Shaping a minibinder against CarD

A phenylalanine sits on a loop of CarD, an RNA polymerase-binding transcription factor from Bacillota, and an 89-residue minibinder gathers side chains from two helices and a sheet around its ring. Nothing here comes from a lab experiment: the structures and the changes in binding are all computed.

The CarD target: MFQIGDKIFYPMHGGGIIESIEEKEMFGQKQLYYVVNIPHRNMQVMLPFDKTERLGMRPVVDPDKLDDVLSTFHNHGETELIMNDTQRQRANMSKMKTGDIYEEIAVIRDLLRIKNKRKLGMADKNMLDNVRQILISEVVLVKDIPHEQATNFLDEMFTVK

The starting binder: SLAARLLAELPEKTDALTDILMRSFGMAPRTPGTRVRARYRVIKVDPDDDDEWELEILINVEDSNGQKNTLRMVVVATPKTARVLAANL

Backbone model:
Amino acid sequence: MFQIGDKIFYPMHGGGIIESIEEKEMFGQKQLYYVVNIPHRNMQVMLPFDKTERLGMRPVVDPDKLDDVLSTFHNHGETELIMNDTQRQRANMSKMKTGDIYEEIAVIRDLLRIKNKRKLGMADKNMLDNVRQILISEVVLVKDIPHEQATNFLDEMFTVK
Amino acid sequence: SLAARLLAELPEKTDALTDILMRSFGMAPRTPGTRVRARYRVIKVDPDDDDEWELEILINVEDSNGQKNTLRMVVVATPKTARVLAANL
Repeated sequence: MFQIGDKIFYPMHGGGIIESIEEKEMFGQKQLYYVVNIPHRNMQVMLPFDKTERLGMRPVVDPDKLDDVLSTFHNHGETELIMNDTQRQRANMSKMKTGDIYEEIAVIRDLLRIKNKRKLGMADKNMLDNVRQILISEVVLVKDIPHEQATNFLDEMFTVK
Repeated sequence: SLAARLLAELPEKTDALTDILMRSFGMAPRTPGTRVRARYRVIKVDPDDDDEWELEILINVEDSNGQKNTLRMVVVATPKTARVLAANL
């Protein structure tokens, strides 16, 4: 159960803040909704109370967990070198749907490793840009820092060897 | 299939769907030049339970100054309501 002002993560869309709780009658049904503001997308998201778990809505990670996750970025986990572009793109989409921050880091890591060796195709480039923005949005909320500062922090961390 | 029946039974104009969604959110056009576009997708359909149908609705609003805002919501709806929505996008 979330409260107004809670910092949350919505899978595939990023971090946001519960702005209000509203009762809406839609299509003949009255339901309570969380209204979540995701400012970097100029987006409001309305999620029914009874569906937040199934939709994967969670609190943003604790600062200690964020540090742990980011510390794994340079770990040399094995890249699945036998995947073609289509298989990799499907795997990356499945990882993003989990809303798990370790999976998001893994997607970024794998795409950046490919980018270092060759030009990314359009689908991979769009996925990398999207996952980066999603991660940045959560970092903004966890660290309570401006978007530009979170971007610079992550980009510096991603380039350190 | 249920999807085929859904589309065939509920032929509605996109304007009608947008009007239904606008009234549901209290977002009637009150200012000249405001544009509202509504889109949706079905994210869950349970043919055995009227209350287990879920739609993701995307509403894009552009005001007269060109400012764009997006509202995204998940709606639990009856199968009749889901059919109306599916037929218009």

That phenylalanine is CarD's F27. Nearby, the binder's third strand pairs, backbone to backbone, with CarD's N42, Q44 and M46, while its second strand offers an acidic side chain to CarD's K51 and R54. Each mutant below is made from the best design so far, called the baseline, and compared with it.

1. R72→P gives a predicted loss in binding. In the baseline, this third-strand arginine rests against CarD's H13 and makes backbone hydrogen bonds with its Q44 and M46. Proline has no backbone NH to donate and fits poorly within a strand, so it probably disrupts the pairing, though the mutant cannot be placed reliably on the target.

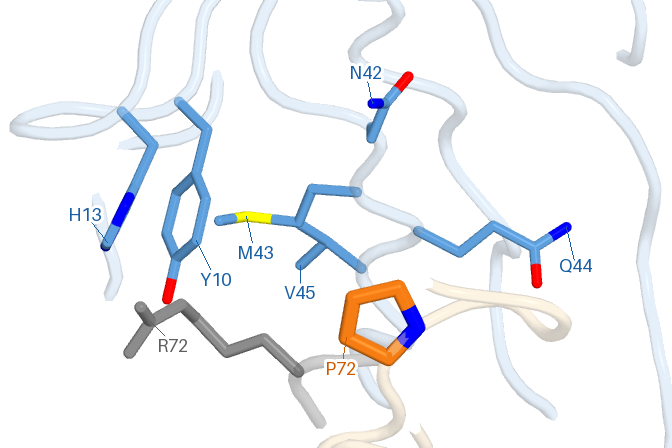
R72→P is overlaid on the baseline pose near CarD's Y10, H13 and Q44, with the old side chain in gray, the new one in orange and target residues in blue. Only one of the repeated predictions is pictured each time, with dashes for its possible hydrogen bonds; some don't hold up in repeat predictions, and the text doesn't count them.

2. F25→I leaves predicted binding about the same. The phenylalanine, on the binder's first helix, lies against CarD's M26 and M46, whereas isoleucine only grazes its K24. The binder shifts and picks up other contacts, including a salt bridge from its E52 to CarD's R54, which may offset the lost packing. The baseline stands.

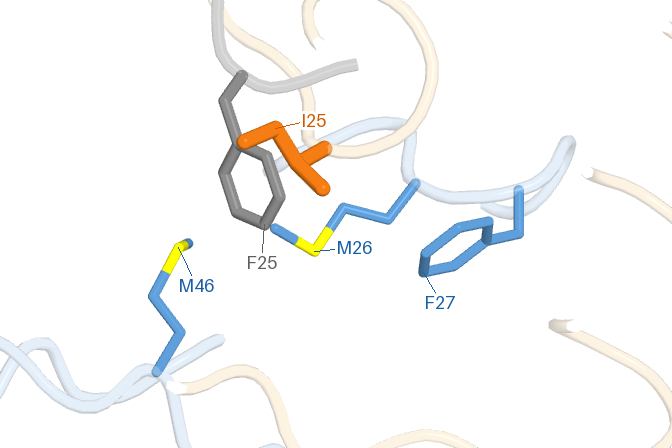
F25→I is shown with CarD's M26, F27 and M46.

3. The M73→Y/A77→H mutant is expected to be a much weaker binder. M73, on the third strand, nestles among CarD's M26, Y33 and M46, while A77 sits in a binder loop without a lasting target contact. A rigid tyrosine may not fit where flexible methionine does, but the mutant's pose is uncertain and either mutation could be responsible.

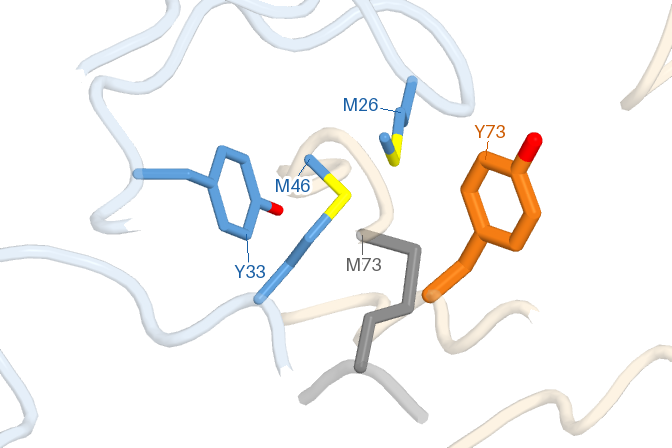
M73→Y is overlaid on the baseline pose among CarD's M26, Y33 and M46.

4. L17→A/F25→R brings a large predicted gain. Neither leucine nor alanine at position 17 keeps a steady hold on the target. Farther along the first helix, R25 trades the ring's packing on CarD's M26 and M46 for a salt bridge with E19, a hydrogen bond to N37 and contact with Q44. The pose shifts, bringing the binder's L6 and E9 onto CarD's F27. The new polar links are a plausible cause, although this mutant alone cannot separate the mutations. Both enter the baseline.

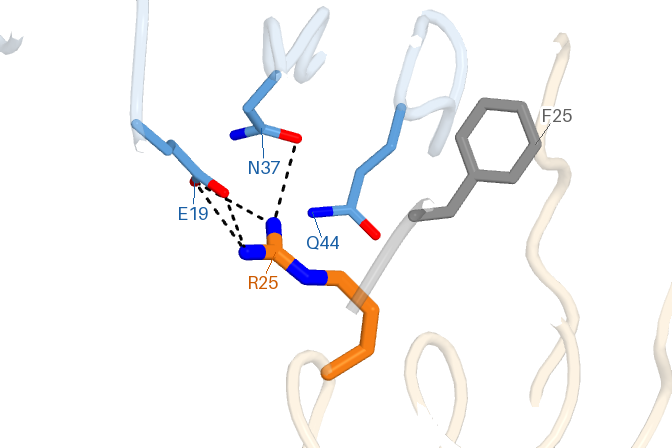
F25→R is shown with CarD's E19, N37 and Q44, with the old binder superimposed on the new pose.

5. With R25→H/V74→W, predicted binding is much weaker. Histidine still touches CarD's Q44 but loses E19 and N37, as might be expected of a shorter, mostly neutral side chain. On the third strand, tryptophan keeps valine's backbone pairing with CarD's M46 and its packing on L47 and P48, and also reaches K51 and L55. That extra reach either fails to repay the lost polar links or carries a cost of its own.

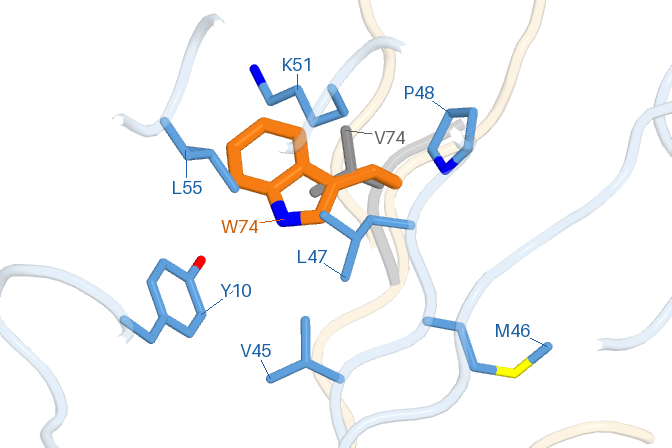
V74→W appears beside CarD's M46, L47, P48, K51 and L55.

6. V76→P makes little difference to predicted binding and is not kept. Proline meets the same CarD residues as valine: Q31, P48 and K51. Unlike position 72, this spot on the third strand lies beyond the stretch paired with the target's backbone, which may be why it tolerates proline.

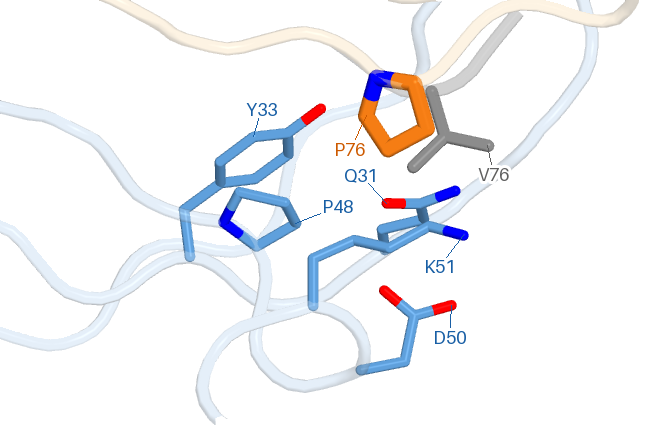
V76→P is drawn with CarD's Q31, P48 and K51.

7. R25→F is predicted to diminish binding sharply. The restored phenylalanine returns to CarD's M26 and M46, the links to E19 and N37 vanish, and the binder adopts a different pose. Because the binder's A17 stays in place, this mutant isolates position 25: in this background, arginine is strongly favored over the hydrophobic ring. R25 stays.

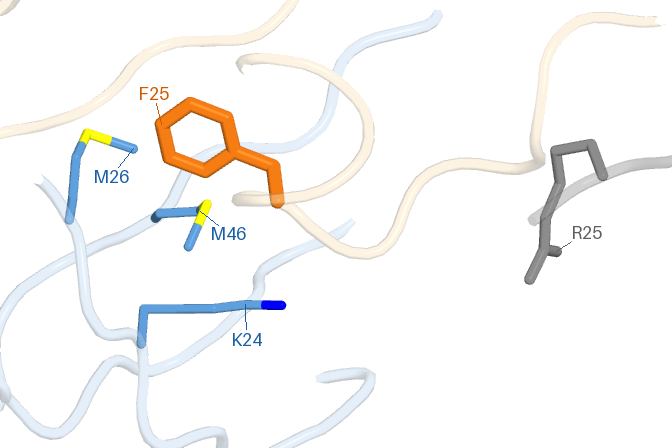
R25→F is shown near CarD's K24, M26 and M46, with the old binder superimposed on the new pose.

8. L10→H produces a large predicted loss. This first-helix leucine is part of the nonpolar surface around CarD's F27. A more polar histidine may be a poor partner for the ring or may unsettle the binder's own packing, but no dependable pose emerges to tell which.

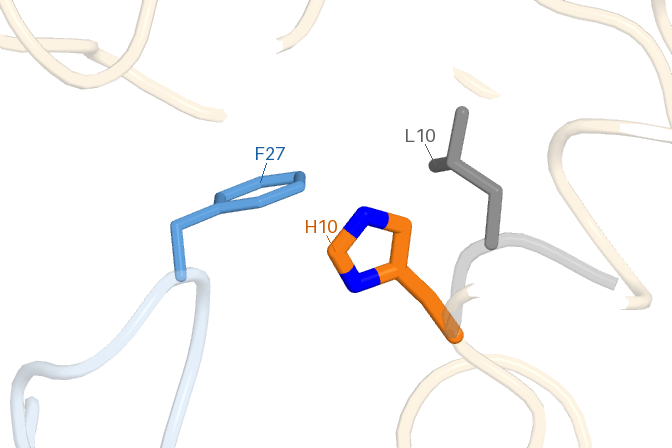
L10→H is pictured with CarD's F27.

9. Predicted binding is essentially unchanged by L21→V. Both side chains reach from the first helix to CarD's Q44, so the smaller one seems sufficient. Elsewhere, the binder's R72 slips off CarD's H13 without evident cost. The baseline keeps leucine.

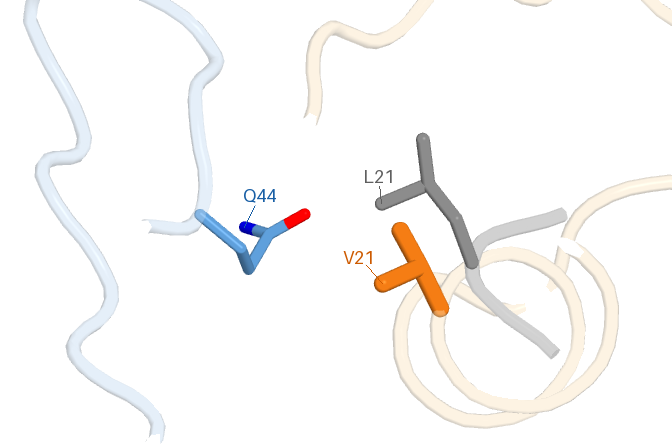
L21→V is shown next to CarD's Q44.

10. V75→R/V76→T is expected to make a far weaker binder. In the baseline, V75 lies against CarD's M26 and F27, and V76 against its Q31, P48 and K51. The mutant docks differently, with the arginine on CarD's M46 and the threonine on its L55. Putting a charge in the greasy patch beside F27 is a likely problem, although these third-strand mutations are not tested separately.

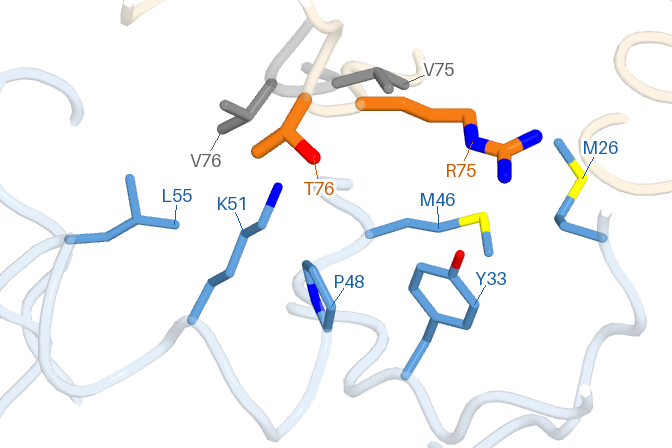
V75→R/V76→T is shown with CarD's M26, M46, P48 and L55, with the old binder superimposed on the new pose.

11. R72→F is predicted to boost binding. The backbone hydrogen bonds to CarD's Q44 and M46 survive. Where arginine hydrogen-bonds to CarD's Y10 and leans on H13, phenylalanine packs against the target's Y10 and V45. An aromatic ring appears to suit this partly nonpolar surface while leaving the strand pairing intact, and F72 joins the baseline.

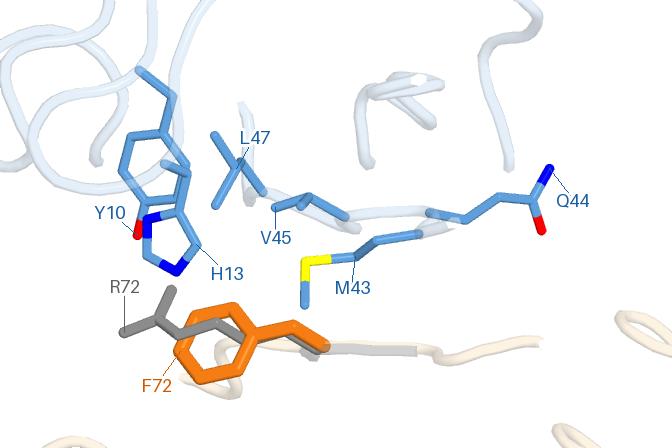
R72→F appears among CarD's Y10, H13, Q44 and V45.

12. A large predicted loss follows from L85→P. Leucine reaches CarD's F27 from the second helix, and proline gives up that contact. Hydrogen bonds from the binder's E9 and K13 to the backbone of CarD's F27 and E25 disappear as well. Proline probably distorts the helix, disturbing the wider grip on this part of the target.

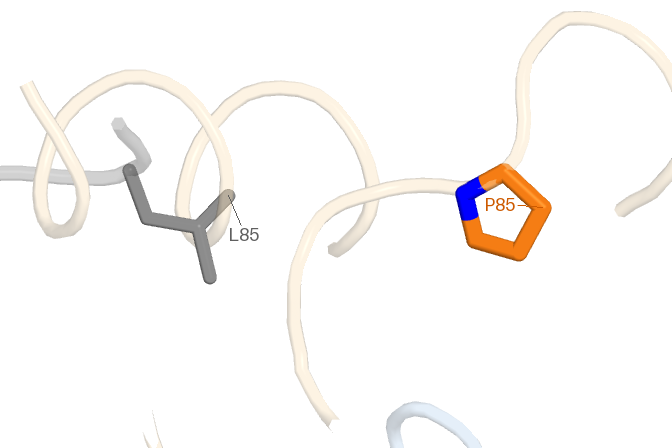
L85→P is shown with the old binder superimposed on the new pose and no CarD residue near enough to draw.

13. N69→R makes predicted binding much weaker. The third-strand asparagine only brushes CarD's N42 and M43, and arginine still brushes N42, so the local contacts do not explain the size of the effect. Farther away, the binder's L6 and E9 lose hold of CarD's F27, which may reflect a change in how the binder sits.

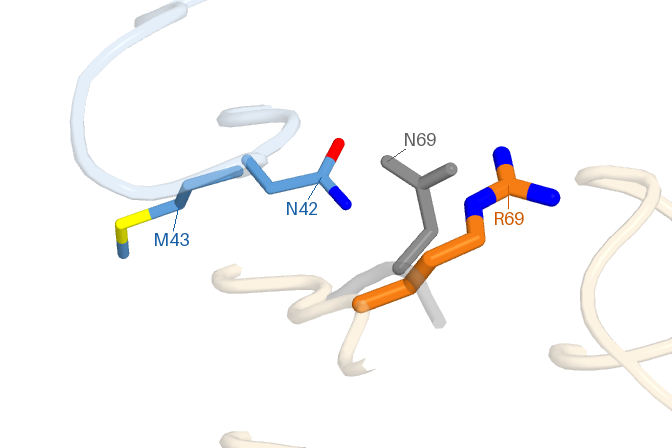
N69→R is drawn beside CarD's N42 and M43.

14. E9→L/F72→I results in a large predicted loss. On the first helix, leucine still touches CarD's F27 but cannot make glutamate's hydrogen bond to its backbone. Isoleucine at 72 preserves the strand pairing and the contact with CarD's V45, while exchanging Y10 for H13 and M43. The binder's L55 and L85 also come away from F27. The missing hydrogen bond, the missing ring or both could be to blame.

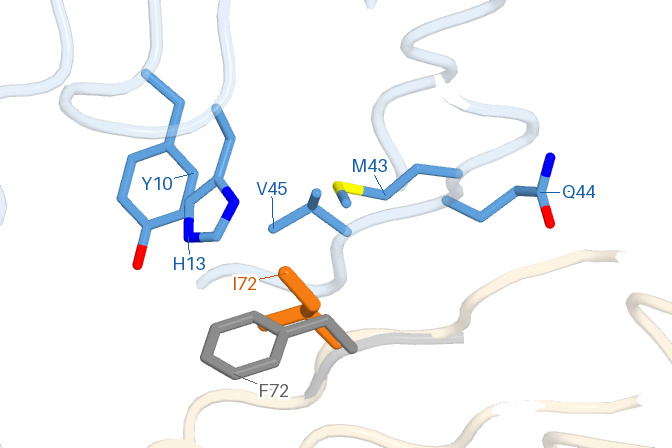
F72→I is shown with CarD's Y10, H13, M43 and V45.

15. E54→M is roughly neutral for predicted binding. This second-strand position gives up its salt bridge with CarD's R54 and instead packs against the target's K51 and L55. Meanwhile, the binder's D46 forms its own salt bridge with R54, perhaps standing in for the lost acid. The mutation is not carried forward.

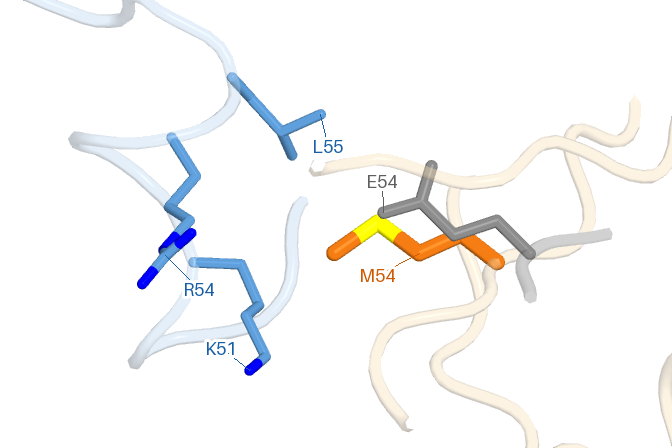
E54→M is pictured near CarD's K51, R54 and L55.

16. With I20→E, predicted binding is stronger. Isoleucine on the first helix hardly reaches CarD's K24, whereas glutamate forms a salt bridge with it. CarD's E22 puts a like charge close by, but the attraction seems to outweigh the repulsion. The binder's V76 also gains a backbone hydrogen bond to CarD's Q31. This mutant becomes the baseline.

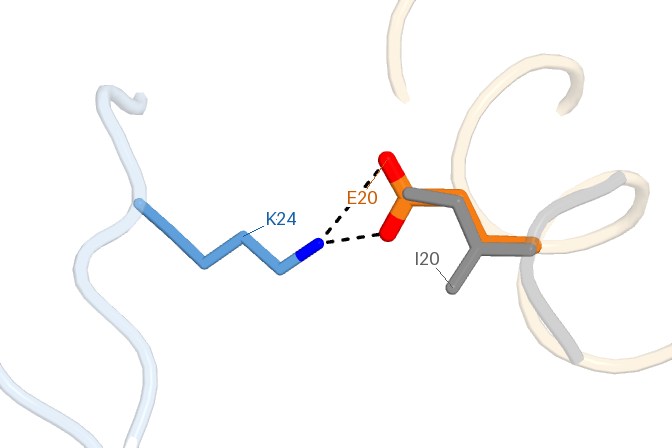
I20→E is shown alongside CarD's K24.

17. L21→F/S24→R is expected to be a weaker binder. On the first helix, phenylalanine keeps leucine's contact with CarD's Q44. Serine only skims that glutamine, while arginine hydrogen-bonds to it and forms a salt bridge with CarD's E22, but also approaches the positive K24. The binder's M73 loses its packing on CarD's K24, M26 and Y33. Repulsion or lost packing may outweigh the new bonds, and neither mutation can be singled out.

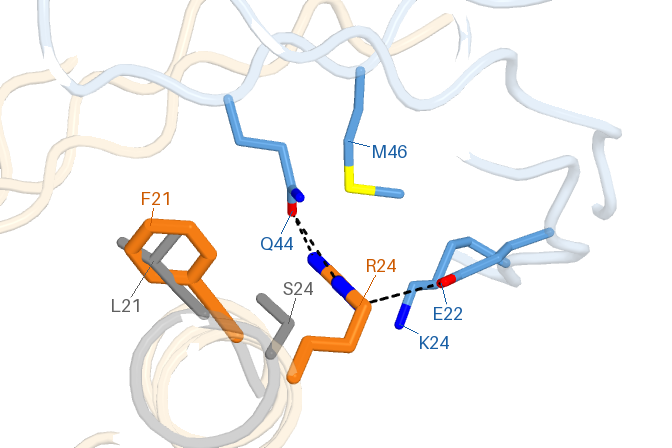
L21→F/S24→R appears with CarD's E22, K24, Q44 and M46.

18. A17→L/E54→D yields a predicted gain. Leucine returns to the first helix and lightly touches CarD's M26 and M46, where alanine has no steady contact. The shorter aspartate keeps the salt bridge with CarD's R54, and the binder's E52 now pairs with that arginine too. Fuller packing, better arranged charges or both may contribute, and both mutations are kept.

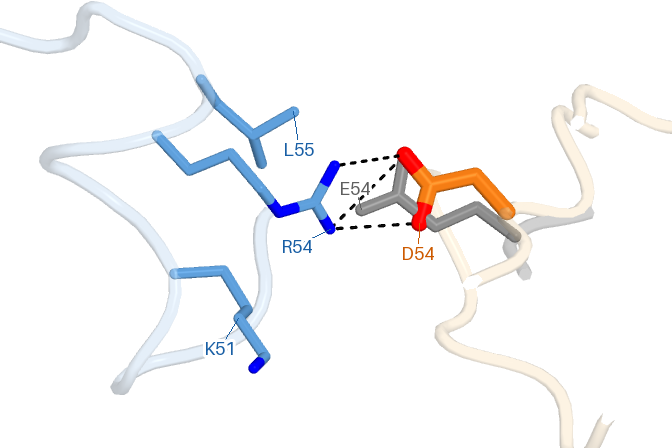
E54→D is drawn with CarD's K51, R54 and L55.

Mutant 18 is the best design of the series, with predicted binding far stronger than the start's and a confidently modelled interface. Position 17 is back to leucine, so the net change is I20→E/F25→R/E54→D/R72→F.

The final binder: SLAARLLAELPEKTDALTDELMRSRGMAPRTPGTRVRARYRVIKVDPDDDDEWDLEILINVEDSNGQKNTLFMVVVATPKTARVLAANL

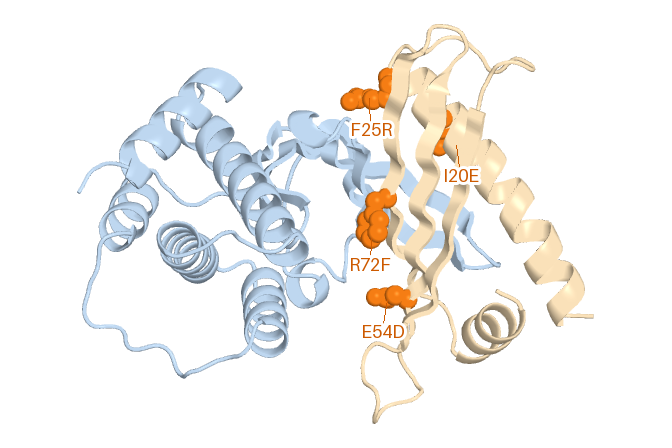
The final complex shows CarD in pale blue and the binder in pale orange, with the side chains that differ from the start as orange spheres.

The predictions favor a binder that pairs a strand with CarD and encloses its F27. Binder positions 70, 72 and 74 supply the backbone hydrogen bonds, with phenylalanine the best side chain tried at 72, against CarD's Y10, H13 and V45. Between them, the binder's L71 and M73 cover CarD's M46. Around the target's M26 and F27, the favored design keeps nonpolar side chains at binder positions 6, 10, 55, 75 and 85, while its E9 and K13 hydrogen-bond to the target's backbone.

Around that core, the predictions favor well-placed charges. The clearest is arginine at binder position 25, reaching CarD's E19 and N37, followed by glutamate at 20 facing CarD's K24. Acids at binder positions 52 and 54 meet CarD's R54, although 54 also accepts methionine, much as 21 accepts valine and 76 proline. The changes to avoid are proline at 72 in the paired strand or at 85 in the second helix, histidine at 10 and arginine at 69. Bulky rings at 73 or 74 and arginine at 24 or 75 also look unfavorable, with the caution that each appears only alongside another mutation.